How do you get a grip on a surface made of short strands and loops, where an aromatic ring and an arginine sit among small or polar residues? A binder has to combine nonpolar contact with hydrogen bonding, and pay for any polar group it takes out of water. That was the problem facing a nanobody modelled against an SH3 domain-containing protein from an unclassified Streptomyces.

The target sequence, possibly just one domain of the protein, was: MRALGKMASVGVLAAGLVVATTPSASAAVSGAFGNVSWNVRASASTDSTVLARISPSGSVPCWTATCTGRVTGGYYKCAHETETYNTWTPLNYKGRKGWVADRCVTLGRIA

The starting nanobody was: DVQLQASGGGSVQAGGSLRLSCVASQNLSSNTLMGWYRQVPGSQRERVALILNDNYAYAGSVEGRFTISRDNAKNSIYLQMNNLKPEDSAVYYCRAFSYKEYWGQGTQVTVSS

Every structure and outcome here came from prediction, and no binding was measured. Residues are numbered sequentially along each chain, not by an antibody scheme.

In the starting model, the binder's CDR1 residues Asn31 and Leu33 rested on target Ser57 and Asn35, respectively. In CDR2, Leu52 and Asn55 met target Phe33, while Asp54, Asn55 and Tyr56 lay along the target's last residues, Arg109 to Ala111. Each mutant was made from the running best and compared with it.

D54R, in CDR2, ranked about the same as the starting design. Arginine lay against target Ala111, as aspartate had. The pose shifted and the binder's framework residue Glu63 came into contact with target Ala25, but these changes and the charge reversal added up to no predicted benefit. Asp54 was retained.

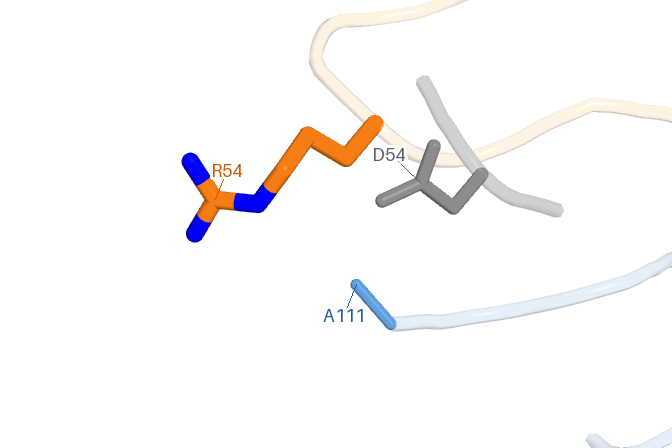
D54R beside target Ala111, with the old side chain in gray, the new one in orange and the target in blue. Only one of the repeated predictions is pictured each time, with dashes for its possible hydrogen bonds; the discussion ignores those that don't recur across predictions.

N55R was predicted to bind worse. The original asparagine in CDR2 sat against target Phe33 and Ile110 and made a hydrogen bond to the backbone of Ala111. With arginine, the model could not place the binder reliably, so there were no new contacts to interpret. A long, charged side chain may have been hard to accommodate there, and the starting design remained the running best.

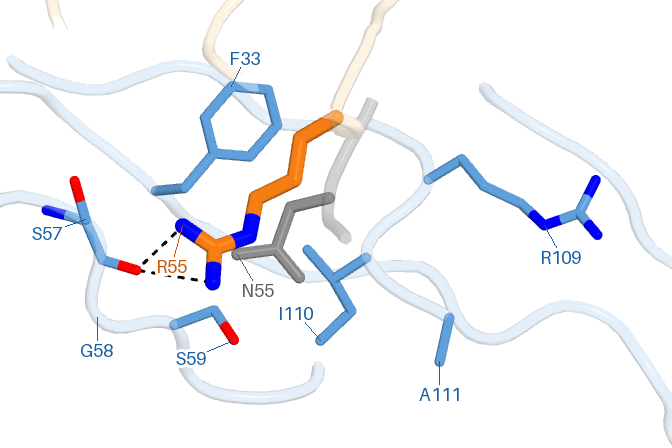
N55R with target residues including Phe33, Ile110 and Ala111.

Y58L ranked better and became the running best. Neither tyrosine nor leucine at this CDR2 position made lasting contact with the target, so the contacts did not explain the gain. An indirect effect on how the neighbouring loop sat was possible, but that is only a guess.

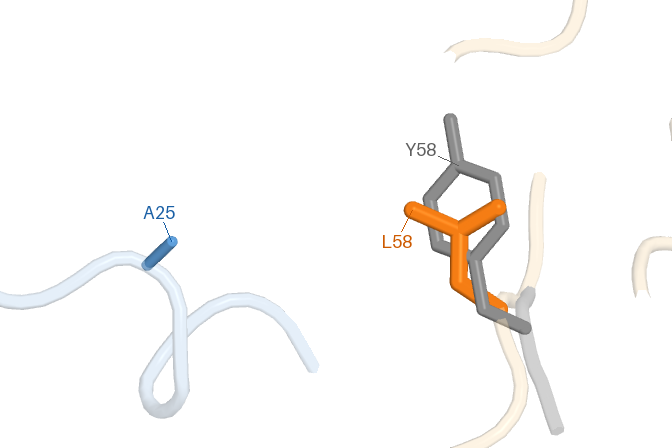
Y58L shown with target Ala25.

For Y56Q, the prediction was much worse binding. Tyr56 in CDR2 engaged target Arg109 through both a backbone-to-backbone hydrogen bond and side-chain packing. Glutamine kept the hydrogen bond but lost the packing, and the pose moved. An aromatic ring offers a broad face for an arginine to lie against, which a flexible amide probably could not replace. The tyrosine stayed.

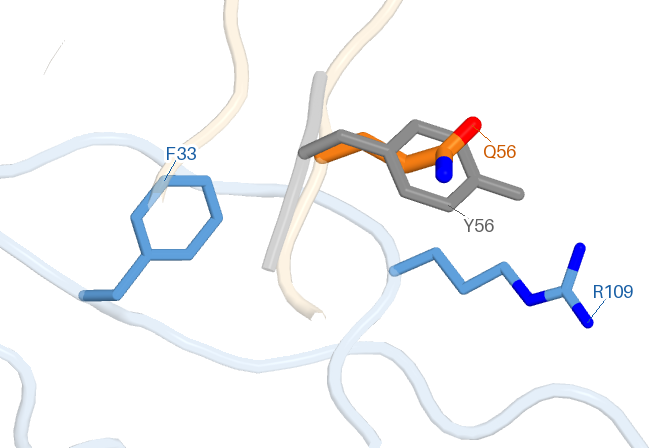
Y56Q with target Phe33 and Arg109.

N53R was superior by the score. Asn53 in CDR2 had only grazed target Pro56 and Ser57, whereas arginine settled against Ser57. Its extra length plausibly bridged a gap to this loop while letting the charged tip stay in water. The mutation was carried forward, making Y58L/N53R the running best.

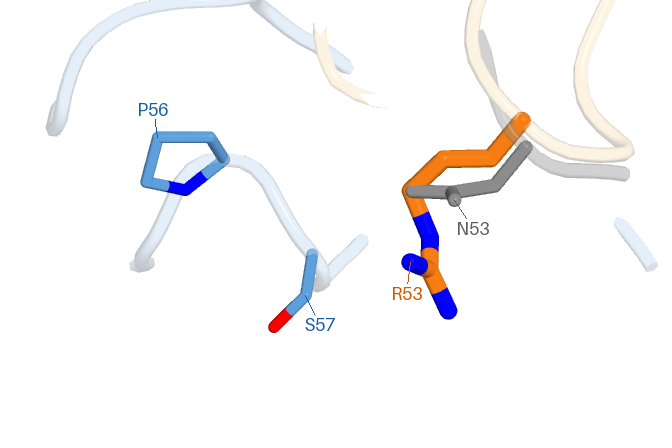
N53R next to target Pro56 and Ser57.

Y56R ranked far worse and was dropped. Like glutamine, arginine preserved the backbone hydrogen bond to target Arg109 without reproducing the packing of tyrosine. It also put one positive charge near another, but since neutral glutamine had fared badly too, the missing ring was the simpler explanation.

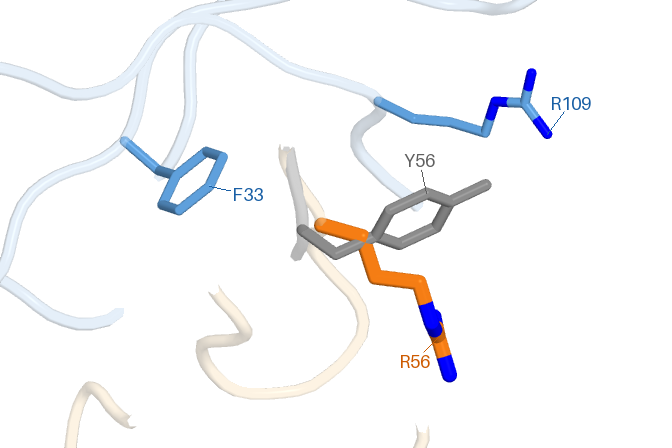
Y56R shown with target Phe33 and Arg109.

N55S was predicted to be very harmful. Serine still touched target Phe33 and Ile110 and still formed a hydrogen bond to the Ala111 backbone, so its own contacts did not account for the size of the drop. Nearby, however, binder Leu52 lost the contact it made with target Gly34 in the running best. The shorter side chain may have let the loop seat differently, and Asn55 was kept.

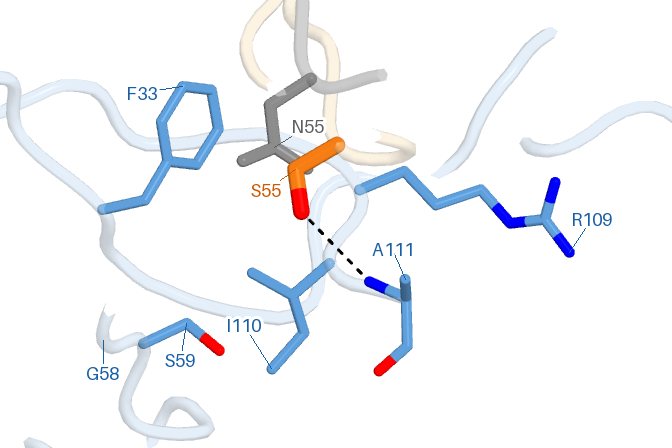
N55S amid target residues including Phe33, Ile110 and Ala111.

N31Q left the ranking essentially unchanged. In the running best, this CDR1 asparagine only skimmed target Asn35, Pro56 and Ser57, and glutamine brushed Ser57 alone. Lengthening the side chain by a methylene evidently traded one marginal arrangement for another, so it was not adopted.

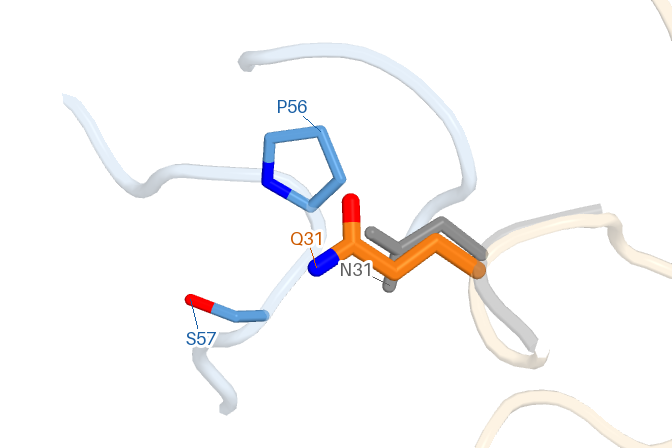
N31Q near target Pro56 and Ser57.

With D54K, the binder was predicted to bind better, and Y58L/N53R/D54K took over as the running best. Aspartate by then made only glancing contact with target Ala111, while lysine lay properly against it. Because Ala111 ended the modelled chain, a positive charge might have suited its terminal carboxylate, though no salt bridge was seen. Charge alone was an incomplete explanation, since arginine here had brought no gain. That earlier mutant lacked Y58L/N53R, so the difference could have reflected either the side chain or its surroundings.

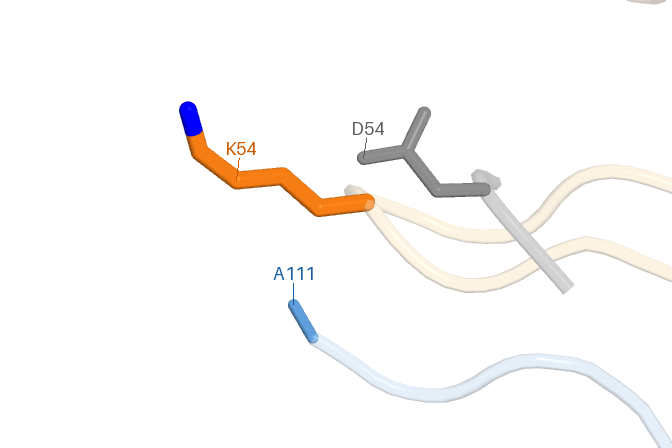
D54K beside target Ala111.

K100S was predicted to be harmless, though it offered no advantage. This CDR3 position had no consistent contact with the target as either lysine or serine. The indifference to losing a long, charged side chain fitted a residue outside the interface, and Lys100 was left in place.

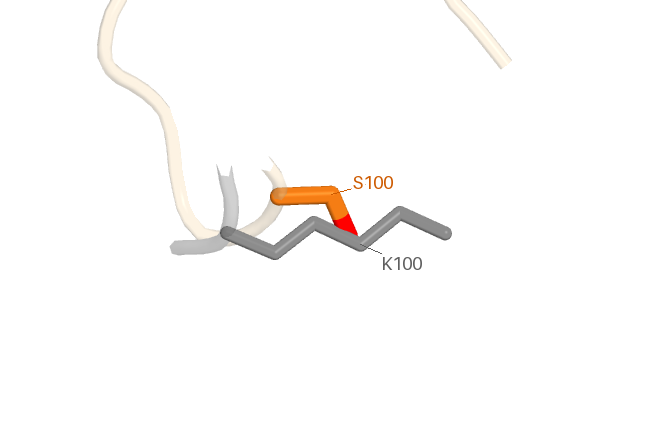
K100S, with no target residue close enough to be drawn.

A57M ranked level with the running best. The CDR2 alanine had lightly touched target Phe33 and the strand from Thr106 to Gly108, and methionine made firmer contact with Thr106. There was apparently room for more bulk, but the added contact may only have offset the cost of ordering a flexible side chain. Alanine was retained.

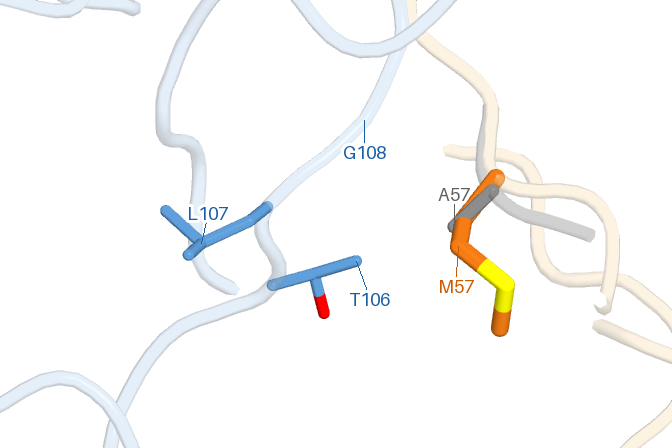
A57M along target Thr106, Leu107 and Gly108.

N55L was far inferior by the score. Leucine covered target Phe33 and Ile110 and also reached Gly31, but its side chain could not supply the hydrogen bond to Ala111. The pose shifted, with binder Arg53 gaining a hydrogen bond to the backbone of target Ser57 and binder Leu52 again losing target Gly34. Taken with the serine and arginine mutants, this suggested that position 55 needed both the size and the polar group of asparagine, which stayed.

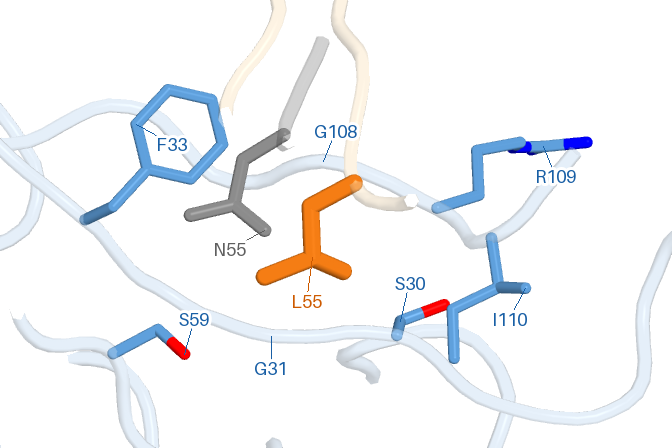
N55L among target residues including Gly31, Phe33 and Ile110.

L33Q made no appreciable difference to predicted binding. Glutamine in CDR1 rested on target Asn35 just as leucine had, and binder Leu52 picked up a contact with Asn35 as well. That polar target residue seemed to accept either a hydrocarbon or an amide as its neighbour. The running best kept Leu33.

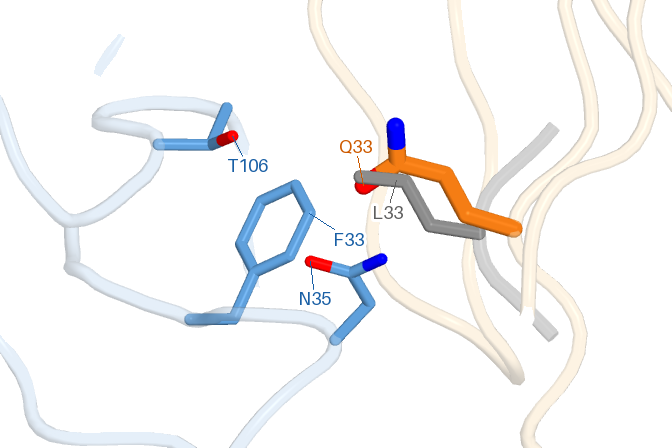
L33Q with target Phe33, Asn35 and Thr106.

L52I ranked far worse, even though it only swapped isomers. Leucine in CDR2 spanned target Phe33 and Gly34, whereas isoleucine reached only Phe33. Isoleucine branches closer to the backbone, which probably made it a poor match for the flat patch left by glycine. Equal hydrophobicity was not enough, and the mutation was discarded.

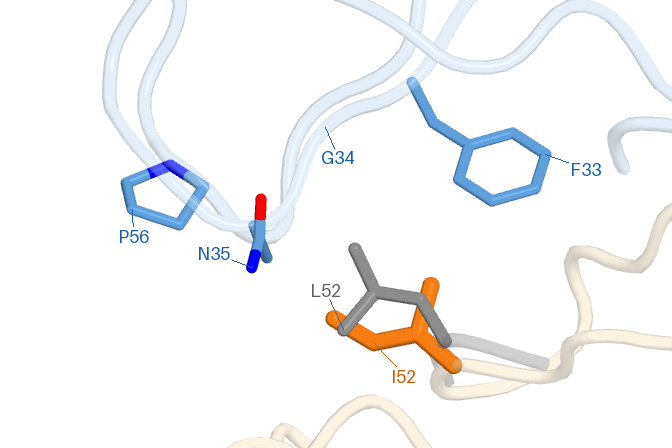
L52I facing target Phe33, Gly34, Asn35 and Pro56.

L52S was also predicted to bind worse, though less severely, and was not kept. Serine likewise held on to target Phe33 and gave up Gly34, consistent with leucine's reach being what mattered. The contacts did not show why serine cost less than isoleucine. Perhaps leaving a gap was easier than accommodating a badly placed branch.

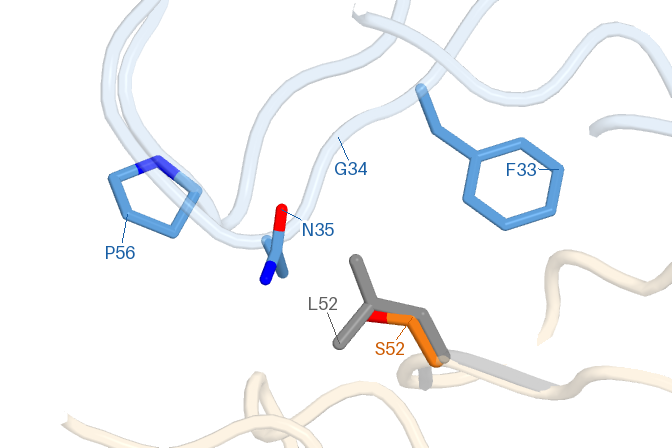
L52S opposite target Phe33, Gly34, Asn35 and Pro56.

Y56E was predicted to be strongly harmful. Glutamate kept the backbone hydrogen bond and formed a salt bridge with target Arg109, but the tyrosine's packing was gone. An exposed ion pair competes with water and often yields little net energy, which may be why it could not stand in for the ring. Neutral, positive and negative replacements had all ranked far below tyrosine.

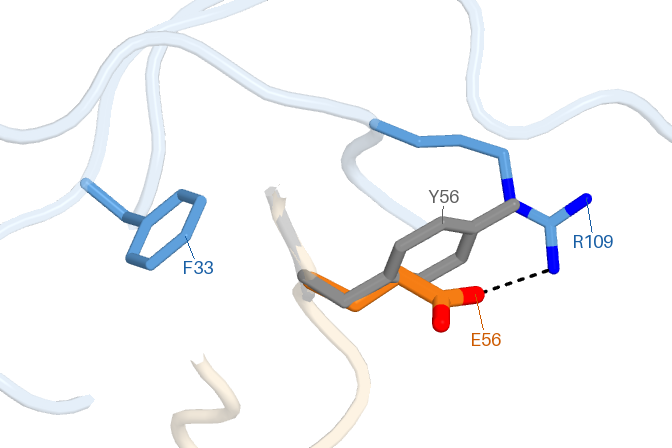
Y56E with target Phe33 and Arg109.

The best design overall was therefore Y58L/N53R/D54K, which ranked far better than the start and had a confidently predicted interface.

Its sequence was: DVQLQASGGGSVQAGGSLRLSCVASQNLSSNTLMGWYRQVPGSQRERVALILRKNYALAGSVEGRFTISRDNAKNSIYLQMNNLKPEDSAVYYCRAFSYKEYWGQGTQVTVSS

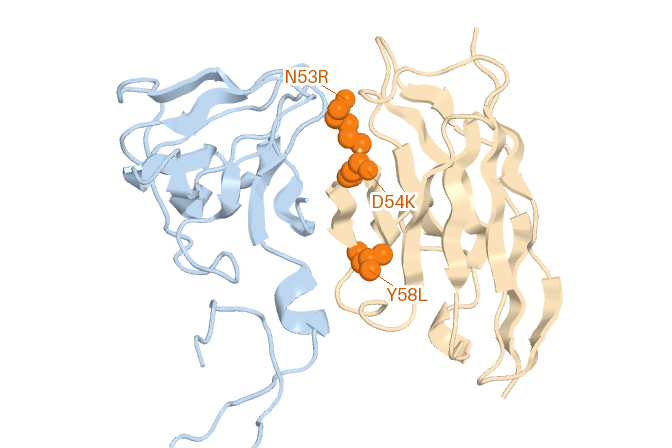
The whole final complex, with the target in pale blue, the binder in pale orange and the side chains that differ from the start as orange spheres.

For this target, the predictions favored an interface carried by binder positions 52, 55 and 56 in CDR2. They preferred leucine at 52, spanning target Phe33 and Gly34, and asparagine at 55, fitting against target Phe33 and Ile110 while hydrogen bonding to the Ala111 backbone. At 56 they preferred tyrosine, which backed up the main-chain hydrogen bond to target Arg109 with packing against that residue.

Around this core, they favored long, basic side chains that improved weak contacts: binder Arg53 on target Ser57 and, at least in the later background, binder Lys54 on target Ala111. Leucine was favored at binder position 58 for no evident contact reason. Binder positions 31, 33, 57 and 100 tolerated the single substitution tried at each. The final model also placed binder Leu50 on target Thr106, binder Phe97 on target Asn35, and binder Glu63 on target Ala25 and Ala28, but those binder positions were never varied.

The changes the predictions argued against were shortening Leu52 or moving its branch, making Asn55 smaller, larger or nonpolar, and trading the Tyr56 ring for a flexible polar side chain, even one that formed a salt bridge.